Biochemist: The target is the Co2+/Mg2+ efflux protein ApaG from Marinagarivorans algicola.

Target sequence: MSDPTSAKDETTALSQAVTVSVQTRFLAEQSQPRANRFVYSYEITISNNSLVPVQLLHRHWLITEEADAPHPPSTQKVDGPGVIGQQPVIQPQQHYRYASGAVITTPIGTMTGHYDMQTLEGLSFKVSIPTFALIQAHKLH

Starting nanobody, numbered sequentially: QVQLVESGGGLVQVGGSLRLSCVVSGSIIDFFTMGWYRQAPGKRREMVADIISPDNTNYAGSVKGRFTISRDNAKKTSYLQMNNVKPEDTGVYYCRLPMIRDYWGQGTQVTVSS

A model of the two together, with the target as the first chain:
């Protein structure tokens, strides 16, 4: 009947066909470095290069902050439904773009993670988010 | 850290109006989604309204046409205007800032009486 290998091939193809790009910005006006408050915005574009509609169901983030000595680096996980309160359906050959923010307590951090996605027929797959830095643009050239 | 404080709850007559406020410390509200949720006794917390980006708002079907979400970026405040309230609107109302982490306020009680 159904071929488990065929389903795995389909989810792998979907995971590769849905791509993520990220742009970040340090928000100086919202940050308070003297109070260890560093605010970043990130704008994410999710592109559906497959032939079927896909829905974003859950987000999964790992946030790493460089800790002040002698304390070790900290890592926190953030899991939840949707993004910005939405679970968008992304049509074939289209994209979904959203912006959100992160507050970290050190000047430098990184973010990475994945989205849980599903086709309208109920096939689940994951879409990786490329690792990106949360770092201030120290004095540019 | 980011903190959210709701206010404006209280007792309101059926058909009346009430305006809830959510003050956000240390954040520029205009680039982040803000939401309002509510929880009636014995029920799960449910979405009421959110404002995703400038000029993009969503409402639960049960409140559409009666409630309006807005924000004032200068005051770092989100508002929920509740008009023509009904008994089923009774509950604790929470504001939500869904950044990388979900930030929630402590809630404000709204009680609709006849």
């Amino acid at each position: 009947m159904s071929d488990p290998t065929s389903a795995k091939d389909e989810t792998t193809a979907l995971s590769q066909a849905v791509t993520v790009s990220v742009q970040t910005r340090f928000l100086a006006e919202q940050s308070q470095p003297r109070a260890n408050r560093f605010v970043y915005s990130y704008e994410i574009t999710i592109s559906n290069n497959s032939l079927v509609p896909v829905q974003l169901l859950h987000r999964h983030w790992l946030i790493t902050e460089e800790a002040d000595a002698p304390h070790p680096p900290s890592t926190q996980k953030v899991d939840g439904p949707g993004v910005i309160g939405q679970q968008p359906v992304i049509q074939p050959q289209q994209h979904y773009r959203y912006a959100s923010g992160a507050v970290i307590t050190t000047p430098i951090g990184t973010m990475t993670g994945h989205y849980d996605m599903q086709t309208l027929e109920g096939l689940s797959f994951k879409v990786s988010i490329p690792t990106f830095a949360l770092i201030q643009a120290h004095k540019l050239h | 850290q980011v903190q959210l404080v709701e206010s404006g709850g209280g007792l309101v007559q059926v058909g009346g109006s009430l305006r809830l406020s959510c003050v956000v410390s240390g954040s520029i509200i205009d680039f982040f989604t803000m939401g309002w949720y509510r929880q009636a006794p014995g029920k799960r917390r449910e979405m009421v309204a959110d404002i995703i980006s400038p000029d993009n708002t969503n409402y639960a079907g049960s409140v559409k046409g009666r409630f309006t979400i807005s924000r004032d970026n200068a005051k770092k405040t989100s508002y929920l205007q509740m008009n023509n309230v009904k008994p089923e609107d009774t509950g604790v109302y929470y504001c939500r800032l869904p950044m990388i982490r979900d930030y929630w306020g402590q809630g404000t009680q709204v009680t609709v009486s006849s």

Structural biologist: Every structure and every effect on binding here is computed, not measured.

Biochemist: In the binder's CDR1, Ser27 grazes target Gln30 and Arg37. What's the binding verdict on Ser27Thr?

Structural biologist: Unfavorable: weaker predicted binding, so the starting design stays as the template. The mutant has no reliable pose. Threonine's branching might constrain the loop, but such faint contacts explain little.

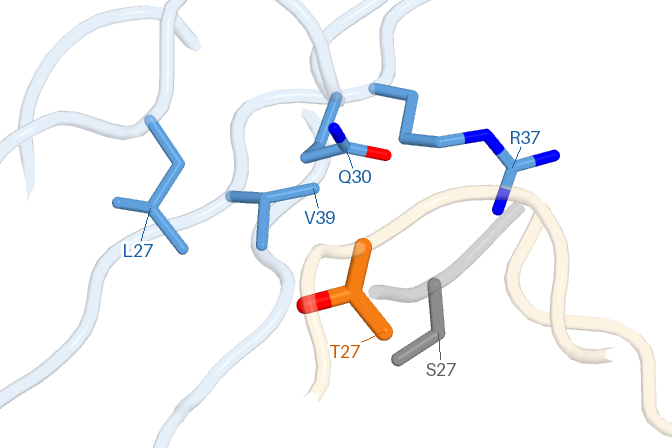
Ser27Thr near target Gln30 and Arg37, with the old side chain gray, the new one orange and target residues blue. Each close-up shows one of several predicted models, with close polar atoms joined by dashes; some don't hold up in repeat predictions, and the text doesn't count them.

Biochemist: Pro98 in CDR3 rests on target Ile84, and its backbone hydrogen-bonds to target Ser100. Where does Pro98Ala land relative to the template?

Structural biologist: Below it in the predictions, with no dependable placement. Alanine is smaller and frees the backbone, so it probably offers less packing and less support for the loop.

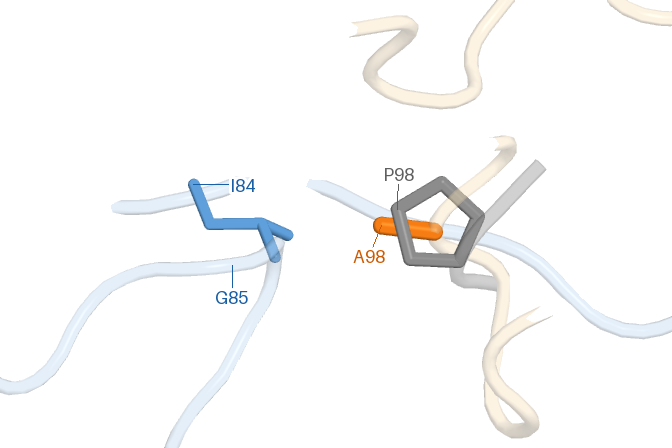
Pro98Ala beside target Ile84 and Gly85.

Biochemist: CDR3's Asp102 forms a salt bridge with target Arg59. Is complex formation favored or disfavored by Asp102Lys?

Structural biologist: Predicted to be disfavored, and the pose is uncertain. Lysine likely replaces attraction with repulsion, especially as binder Arg96 already puts positive charge near that arginine.

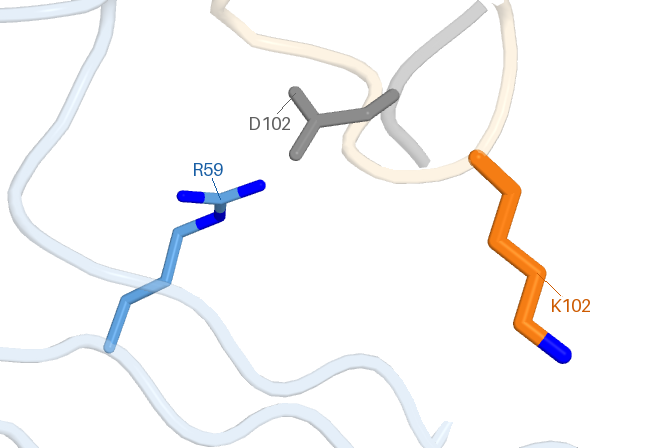
Asp102Lys beside target Arg59, with the mutant laid onto the earlier pose.

Biochemist: Back to binder Pro98, against target Ile84 and Ser100. What is the expected effect of Pro98Tyr?

Structural biologist: It is expected to enhance binding, and this mutant becomes the template. The hydrogen bond to target Ser100 goes, but tyrosine covers both Ile84 and Gly85 in a target loop. Glycine leaves its backbone exposed, which plausibly suits a flat ring.

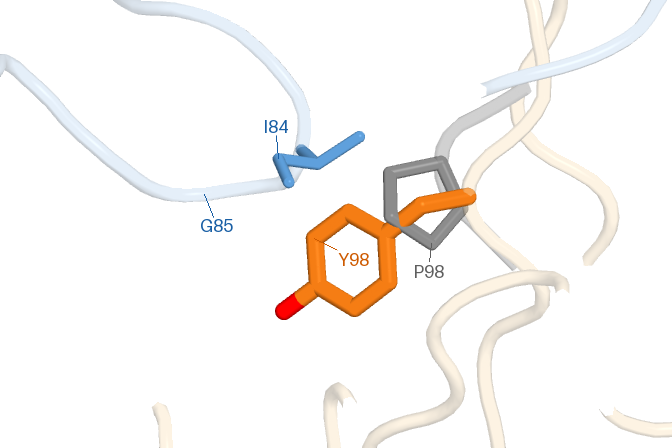
Pro98Tyr beside target Ile84 and Gly85.

Biochemist: CDR1's Phe32 contacts target Leu27, Ser41, Ser100 and Gly101, while binder Tyr98 covers that loop. What's the verdict on Phe32Leu/Tyr98Ala?

Structural biologist: Strongly unfavorable: much weaker predicted binding, with no trustworthy pose. Removing both rings probably strips away substantial packing, though I can't divide the cost between them.

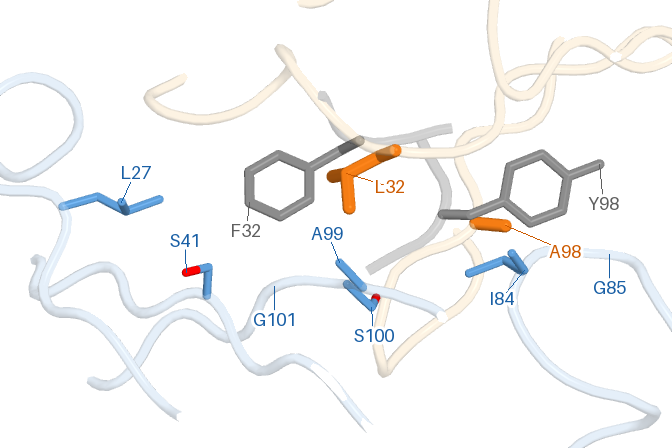
Phe32Leu/Tyr98Ala with target Leu27, Ser41, Ile84, Gly85, Ser100 and Gly101.

Biochemist: Ile52 in CDR2 leans on target Ile84 and Gln86. Where does Ile52Thr land?

Structural biologist: On par in the predictions, so the template stands. Threonine makes no lasting contact, and binder Ser27 leaves target Gln30, while binder Ile100 gains a backbone hydrogen bond to target Arg59. Either these changes balance or the isoleucine contributes little.

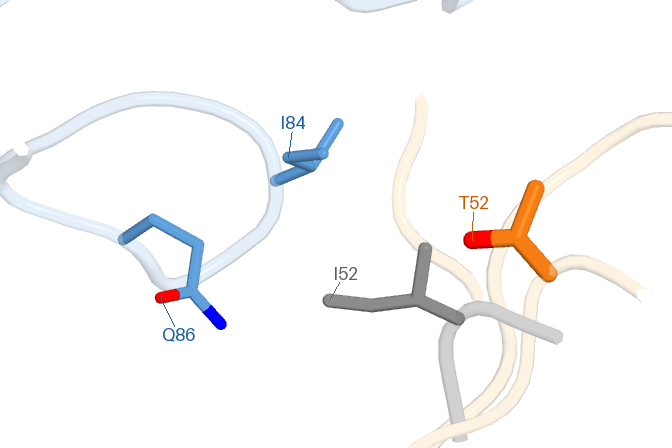
Ile52Thr near target Ile84 and Gln86.

Biochemist: In the template, binder Ser27 sits against Gln30 on a target helix. Does Ser27Tyr favor or disfavor complex formation?

Structural biologist: Neither; the prediction is about the same, and we keep serine. Tyrosine lies against target Arg37 instead, apparently trading one peripheral contact for another. So bulk alone can't explain the threonine result.

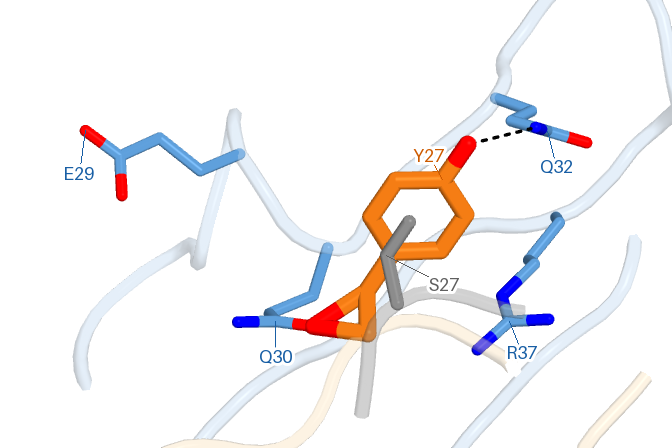
Ser27Tyr near target Glu29, Gln30, Gln32 and Arg37.

Biochemist: Binder Asp102 now only brushes target Arg59. What should we expect from Asp102Trp?

Structural biologist: Greatly diminished predicted binding, without a credible pose. Lysine and tryptophan both remove the negative charge and add size, so a small acid seems to suit this spot even when direct contact is slight.

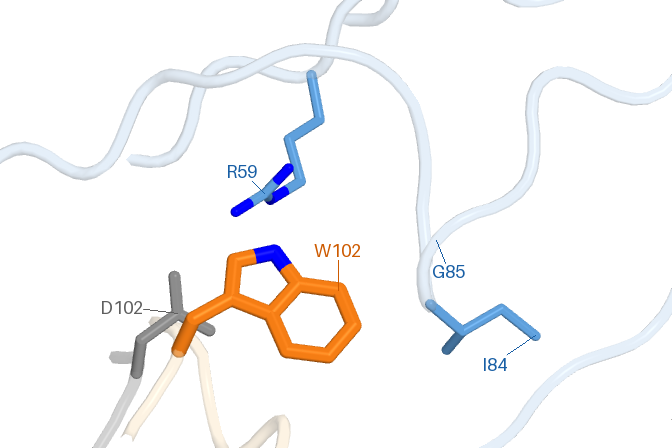
Asp102Trp near target Arg59, Ile84 and Gly85.

Biochemist: Gly26 in CDR1 scarcely reaches target Gln30 and Arg37. What's the verdict on Gly26Asp?

Structural biologist: Indifferent: no real predicted change, and no new template. Aspartate forms a salt bridge with target Arg37, while binder Ser27 loses its contact with target Gln30. An exposed ion pair often gains little because water competes for both charges.

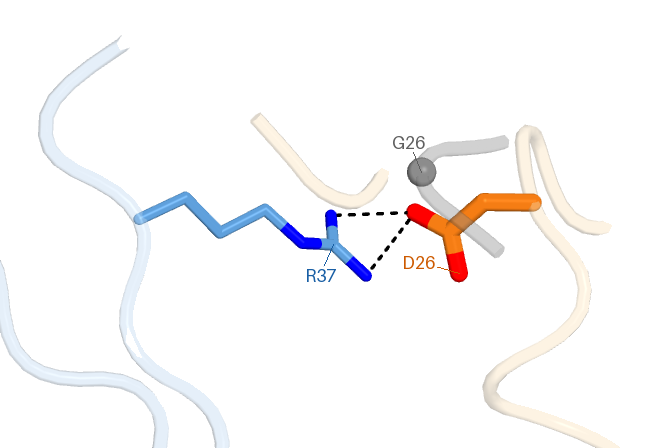
Gly26Asp beside target Arg37.

Biochemist: CDR3's Ile100 nestles among target Trp61, Ile63, Val78, Ala102 and Met111, with a backbone-to-backbone hydrogen bond to target Gly101. Where does Ile100Met land?

Structural biologist: Above the template in the predictions, and it takes over. Methionine keeps all those contacts, reaches target Tyr42 and adds a backbone hydrogen bond to target Arg59. Its longer, flexible chain probably fits this hydrophobic pocket between strands better.

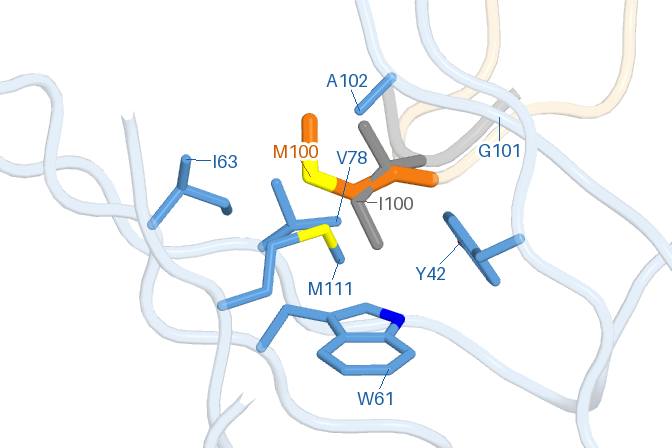
Ile100Met among target Tyr42, Trp61, Ile63, Val78, Gly101, Ala102 and Met111.

Biochemist: CDR2's Pro54 has no regular partner, and binder Tyr98 covers target Ile84 and Gly85. Is complex formation favored by Pro54Phe/Tyr98Glu?

Structural biologist: It is predicted to be strongly disfavored, so neither is kept. Phe54 meets the target's own Tyr98. Binder Glu98 pairs with target Arg59, touches Ile84 and hydrogen-bonds to the backbone of Ile84 and Gly85. Binder Thr33 and Ile52 gain contacts, but Phe31 leaves target Gln30, and binder Met100 loses target Tyr42 and Val78. The polar gains may not repay the lost ring and looser pocket fit, though neither replacement is isolated.

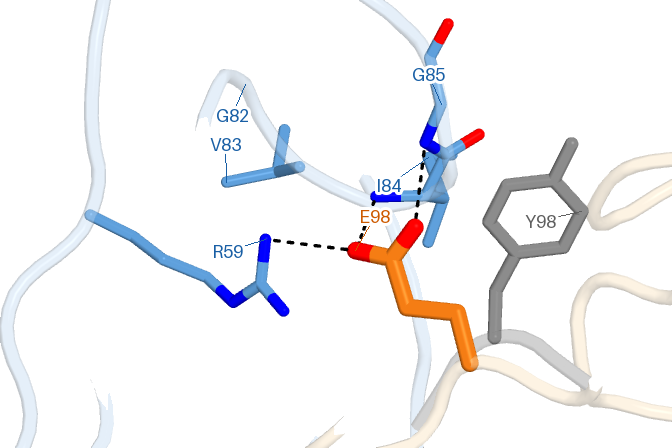
Tyr98Glu near target Arg59, Val83, Ile84 and Gly85.

Biochemist: CDR1's Thr33 hardly contacts target Ile84, while binder Met100 fills the pocket and pairs with target Gly101. What is the expected effect of Thr33Ser/Met100Pro?

Structural biologist: It is expected to diminish binding, so the template stays. The pose shifts, and binder Ser33 and Ile52 settle on target Ile84, but binder Phe31 and Phe32 lose contacts. Pro100 retains only target Ile63, Ala102 and the bond to Arg59. I suspect the proline, though this pair can't establish that.

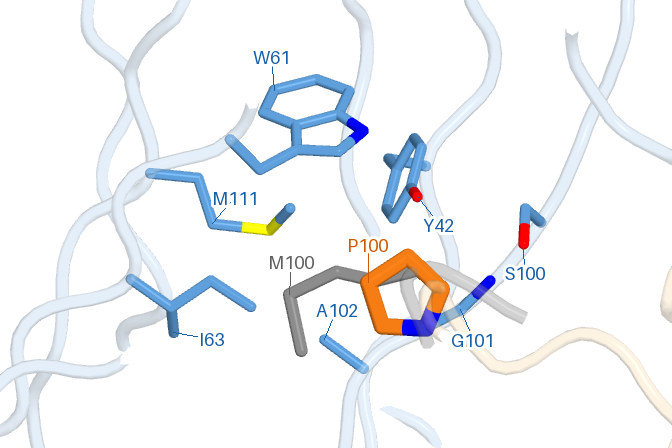
Met100Pro among target Tyr42, Trp61, Ile63, Gly101, Ala102 and Met111.

Biochemist: Again, binder Thr33 is at the edge of target Ile84 and binder Pro54 lacks a partner. What's the verdict on Thr33Ser/Pro54Phe?

Structural biologist: Favorable: stronger predicted binding, making this the template. Ser33 rests on target Ile84, and Phe54 spreads over target Glu43, Arg97, Tyr98 and Ala99. Binder Ile52 gains target Ile84 and Gln86, and binder Ser53 gains target Tyr98. CDR2 seems to engage more of the sheet, but the credit belongs to the pair.

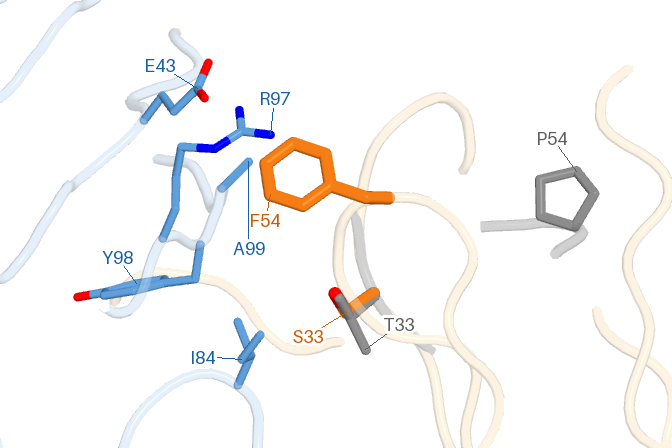
Thr33Ser/Pro54Phe near target Glu43, Ile84, Arg97, Tyr98 and Ala99, with the old binder laid onto the new pose.

Biochemist: Binder Met100 now contacts target Tyr42, Ile63, Ala102 and Met111, with backbone bonds to Arg59 and Gly101. Where does Met100Pro alone land?

Structural biologist: Below the template in the predictions, so methionine stays. Proline still touches target Tyr42, Trp61, Ile63 and Met111 and bonds to Arg59, but the pairing with Gly101 disappears. Proline has no amide hydrogen to donate, a likely cause. Elsewhere, binder Phe31 gains target Leu27 and binder Ile28 loses target Arg37.

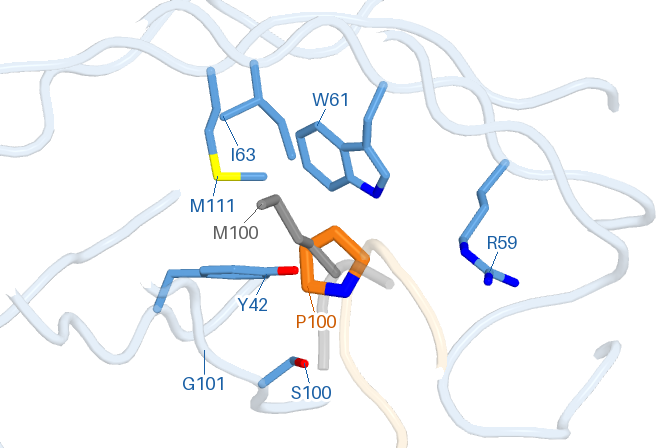
Met100Pro near target Tyr42, Arg59, Trp61, Ile63, Gly101 and Met111.

Biochemist: CDR2's Asp50 just skims target Gln86. Does Asp50Pro favor or disfavor complex formation?

Structural biologist: It strongly disfavors it, by prediction, and is dropped. Proline makes no stable contact. Binder Phe31 and Met100 gain contacts, but Ile28, Ser33 and Ser53 lose theirs with target Arg37, Ile84 and Tyr98, respectively. Proline may distort the strand leading into CDR2, disturbing residues beyond itself.

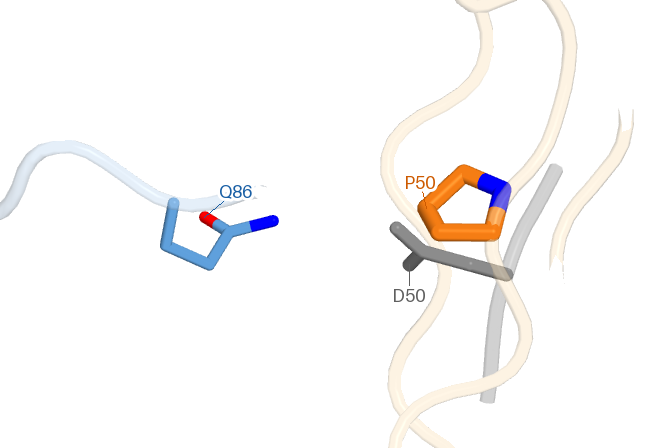
Asp50Pro near target Gln86.

Biochemist: Binder Ser27 lightly touches target Gln30 and Arg37, and binder Ser33 lies against target Ile84. What should we expect from Ser27Pro/Ser33Phe?

Structural biologist: Binding is expected to fall sharply, and no convincing pose emerges. Proline could bend CDR1, or phenylalanine could crowd target Ile84; the pair can't tell us which. Both serines stay.

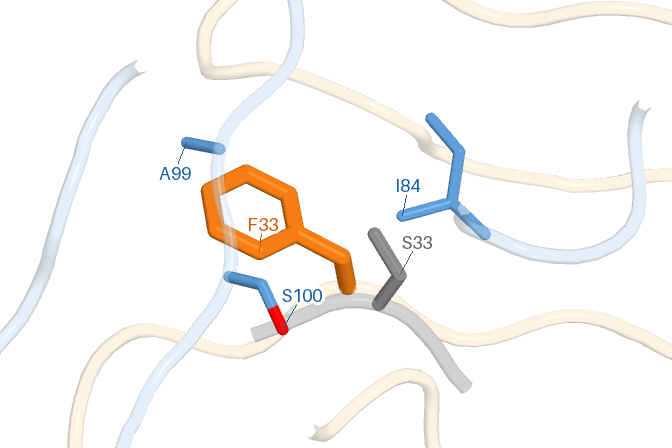
Ser33Phe near target Ile84, Ala99 and Ser100.

Biochemist: CDR3's Arg101 hydrogen-bonds to target Gln76 and lies along Val78. What's the verdict on Arg101Phe?

Structural biologist: Very unfavorable: much weaker predicted binding, so arginine stays. Phenylalanine touches both residues but can't make that hydrogen bond, and binder Ile28 loses target Arg37. This site appears to need a polar tip as well as a nonpolar stem.

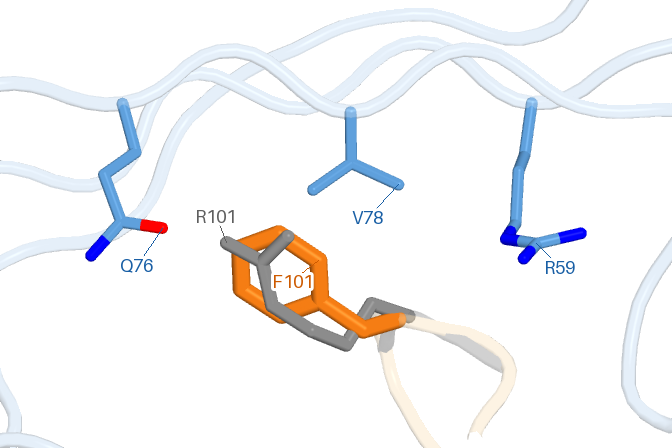
Arg101Phe near target Arg59, Gln76 and Val78.

Biochemist: Binder Tyr98 covers target Ile84 and Gly85, and binder Met100 holds the pocket and target Gly101. Where does Tyr98Glu/Met100Pro land?

Structural biologist: Below the template in the predictions. Glu98 forms a salt bridge with target Arg59, contacts Val83 and hydrogen-bonds to Ile84 and Ser100. Pro100 keeps part of the pocket but loses target Tyr42 and Gly101. Binder Asp50 gains a bond to target Gln86, while Ile28 and Phe32 lose contacts. Proline alone is already unfavorable, and glutamate's polar contacts apparently don't rescue it.

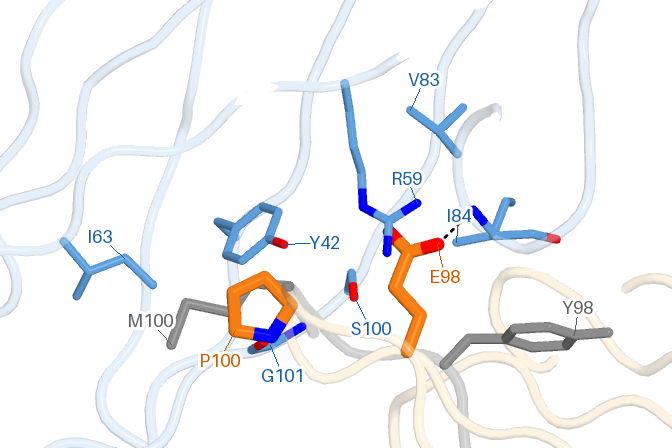
Tyr98Glu/Met100Pro near target Tyr42, Arg59, Ile63, Val83, Ile84, Ser100 and Gly101.

Biochemist: Which design comes out best overall?

Structural biologist: The template carrying Thr33Ser/Pro54Phe/Pro98Tyr/Ile100Met. It is predicted to bind far better than the start, with a confidently modelled interface.

Its sequence: QVQLVESGGGLVQVGGSLRLSCVVSGSIIDFFSMGWYRQAPGKRREMVADIISFDNTNYAGSVKGRFTISRDNAKKTSYLQMNNVKPEDTGVYYCRLYMMRDYWGQGTQVTVSS

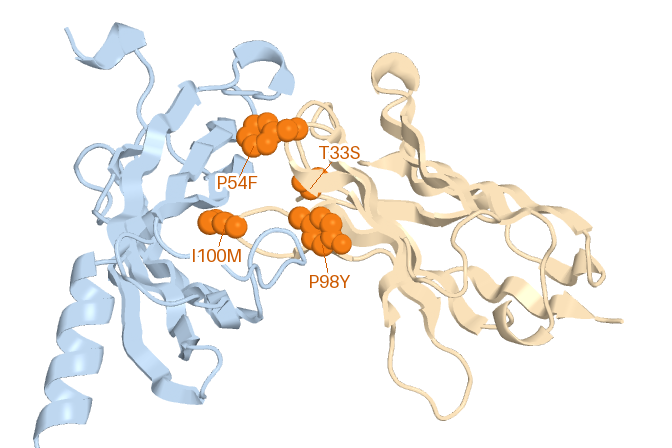
The final complex, with the target pale blue, the binder pale orange and side chains that differ from the start as orange spheres.

Biochemist: What does this target want from a binder?

Structural biologist: The predictions favor an interface built around CDR3. Binder position 100 suits a flexible hydrophobic side chain in the pocket by target Tyr42, Ile63 and Met111, with its backbone free to pair with target Gly101. Position 98 favors an aromatic ring over target Ile84 and Gly85, position 101 an arginine reaching target Gln76, and position 102 a small acid near target Arg59.

Around that core, they favor binder Ser33 together with Phe54, against target Ile84 and the strand around target Tyr98. Binder Phe32 packs broadly and seems worth keeping, though it is never replaced alone.

They argue against proline at binder positions 50 and 100, alanine at 98, threonine at 27, phenylalanine at 101, and positive charge or bulk at 102. Extra contacts with target Arg37 at the rim bring no predicted gain, and new salt bridges don't appear to make up for lost packing and backbone pairing.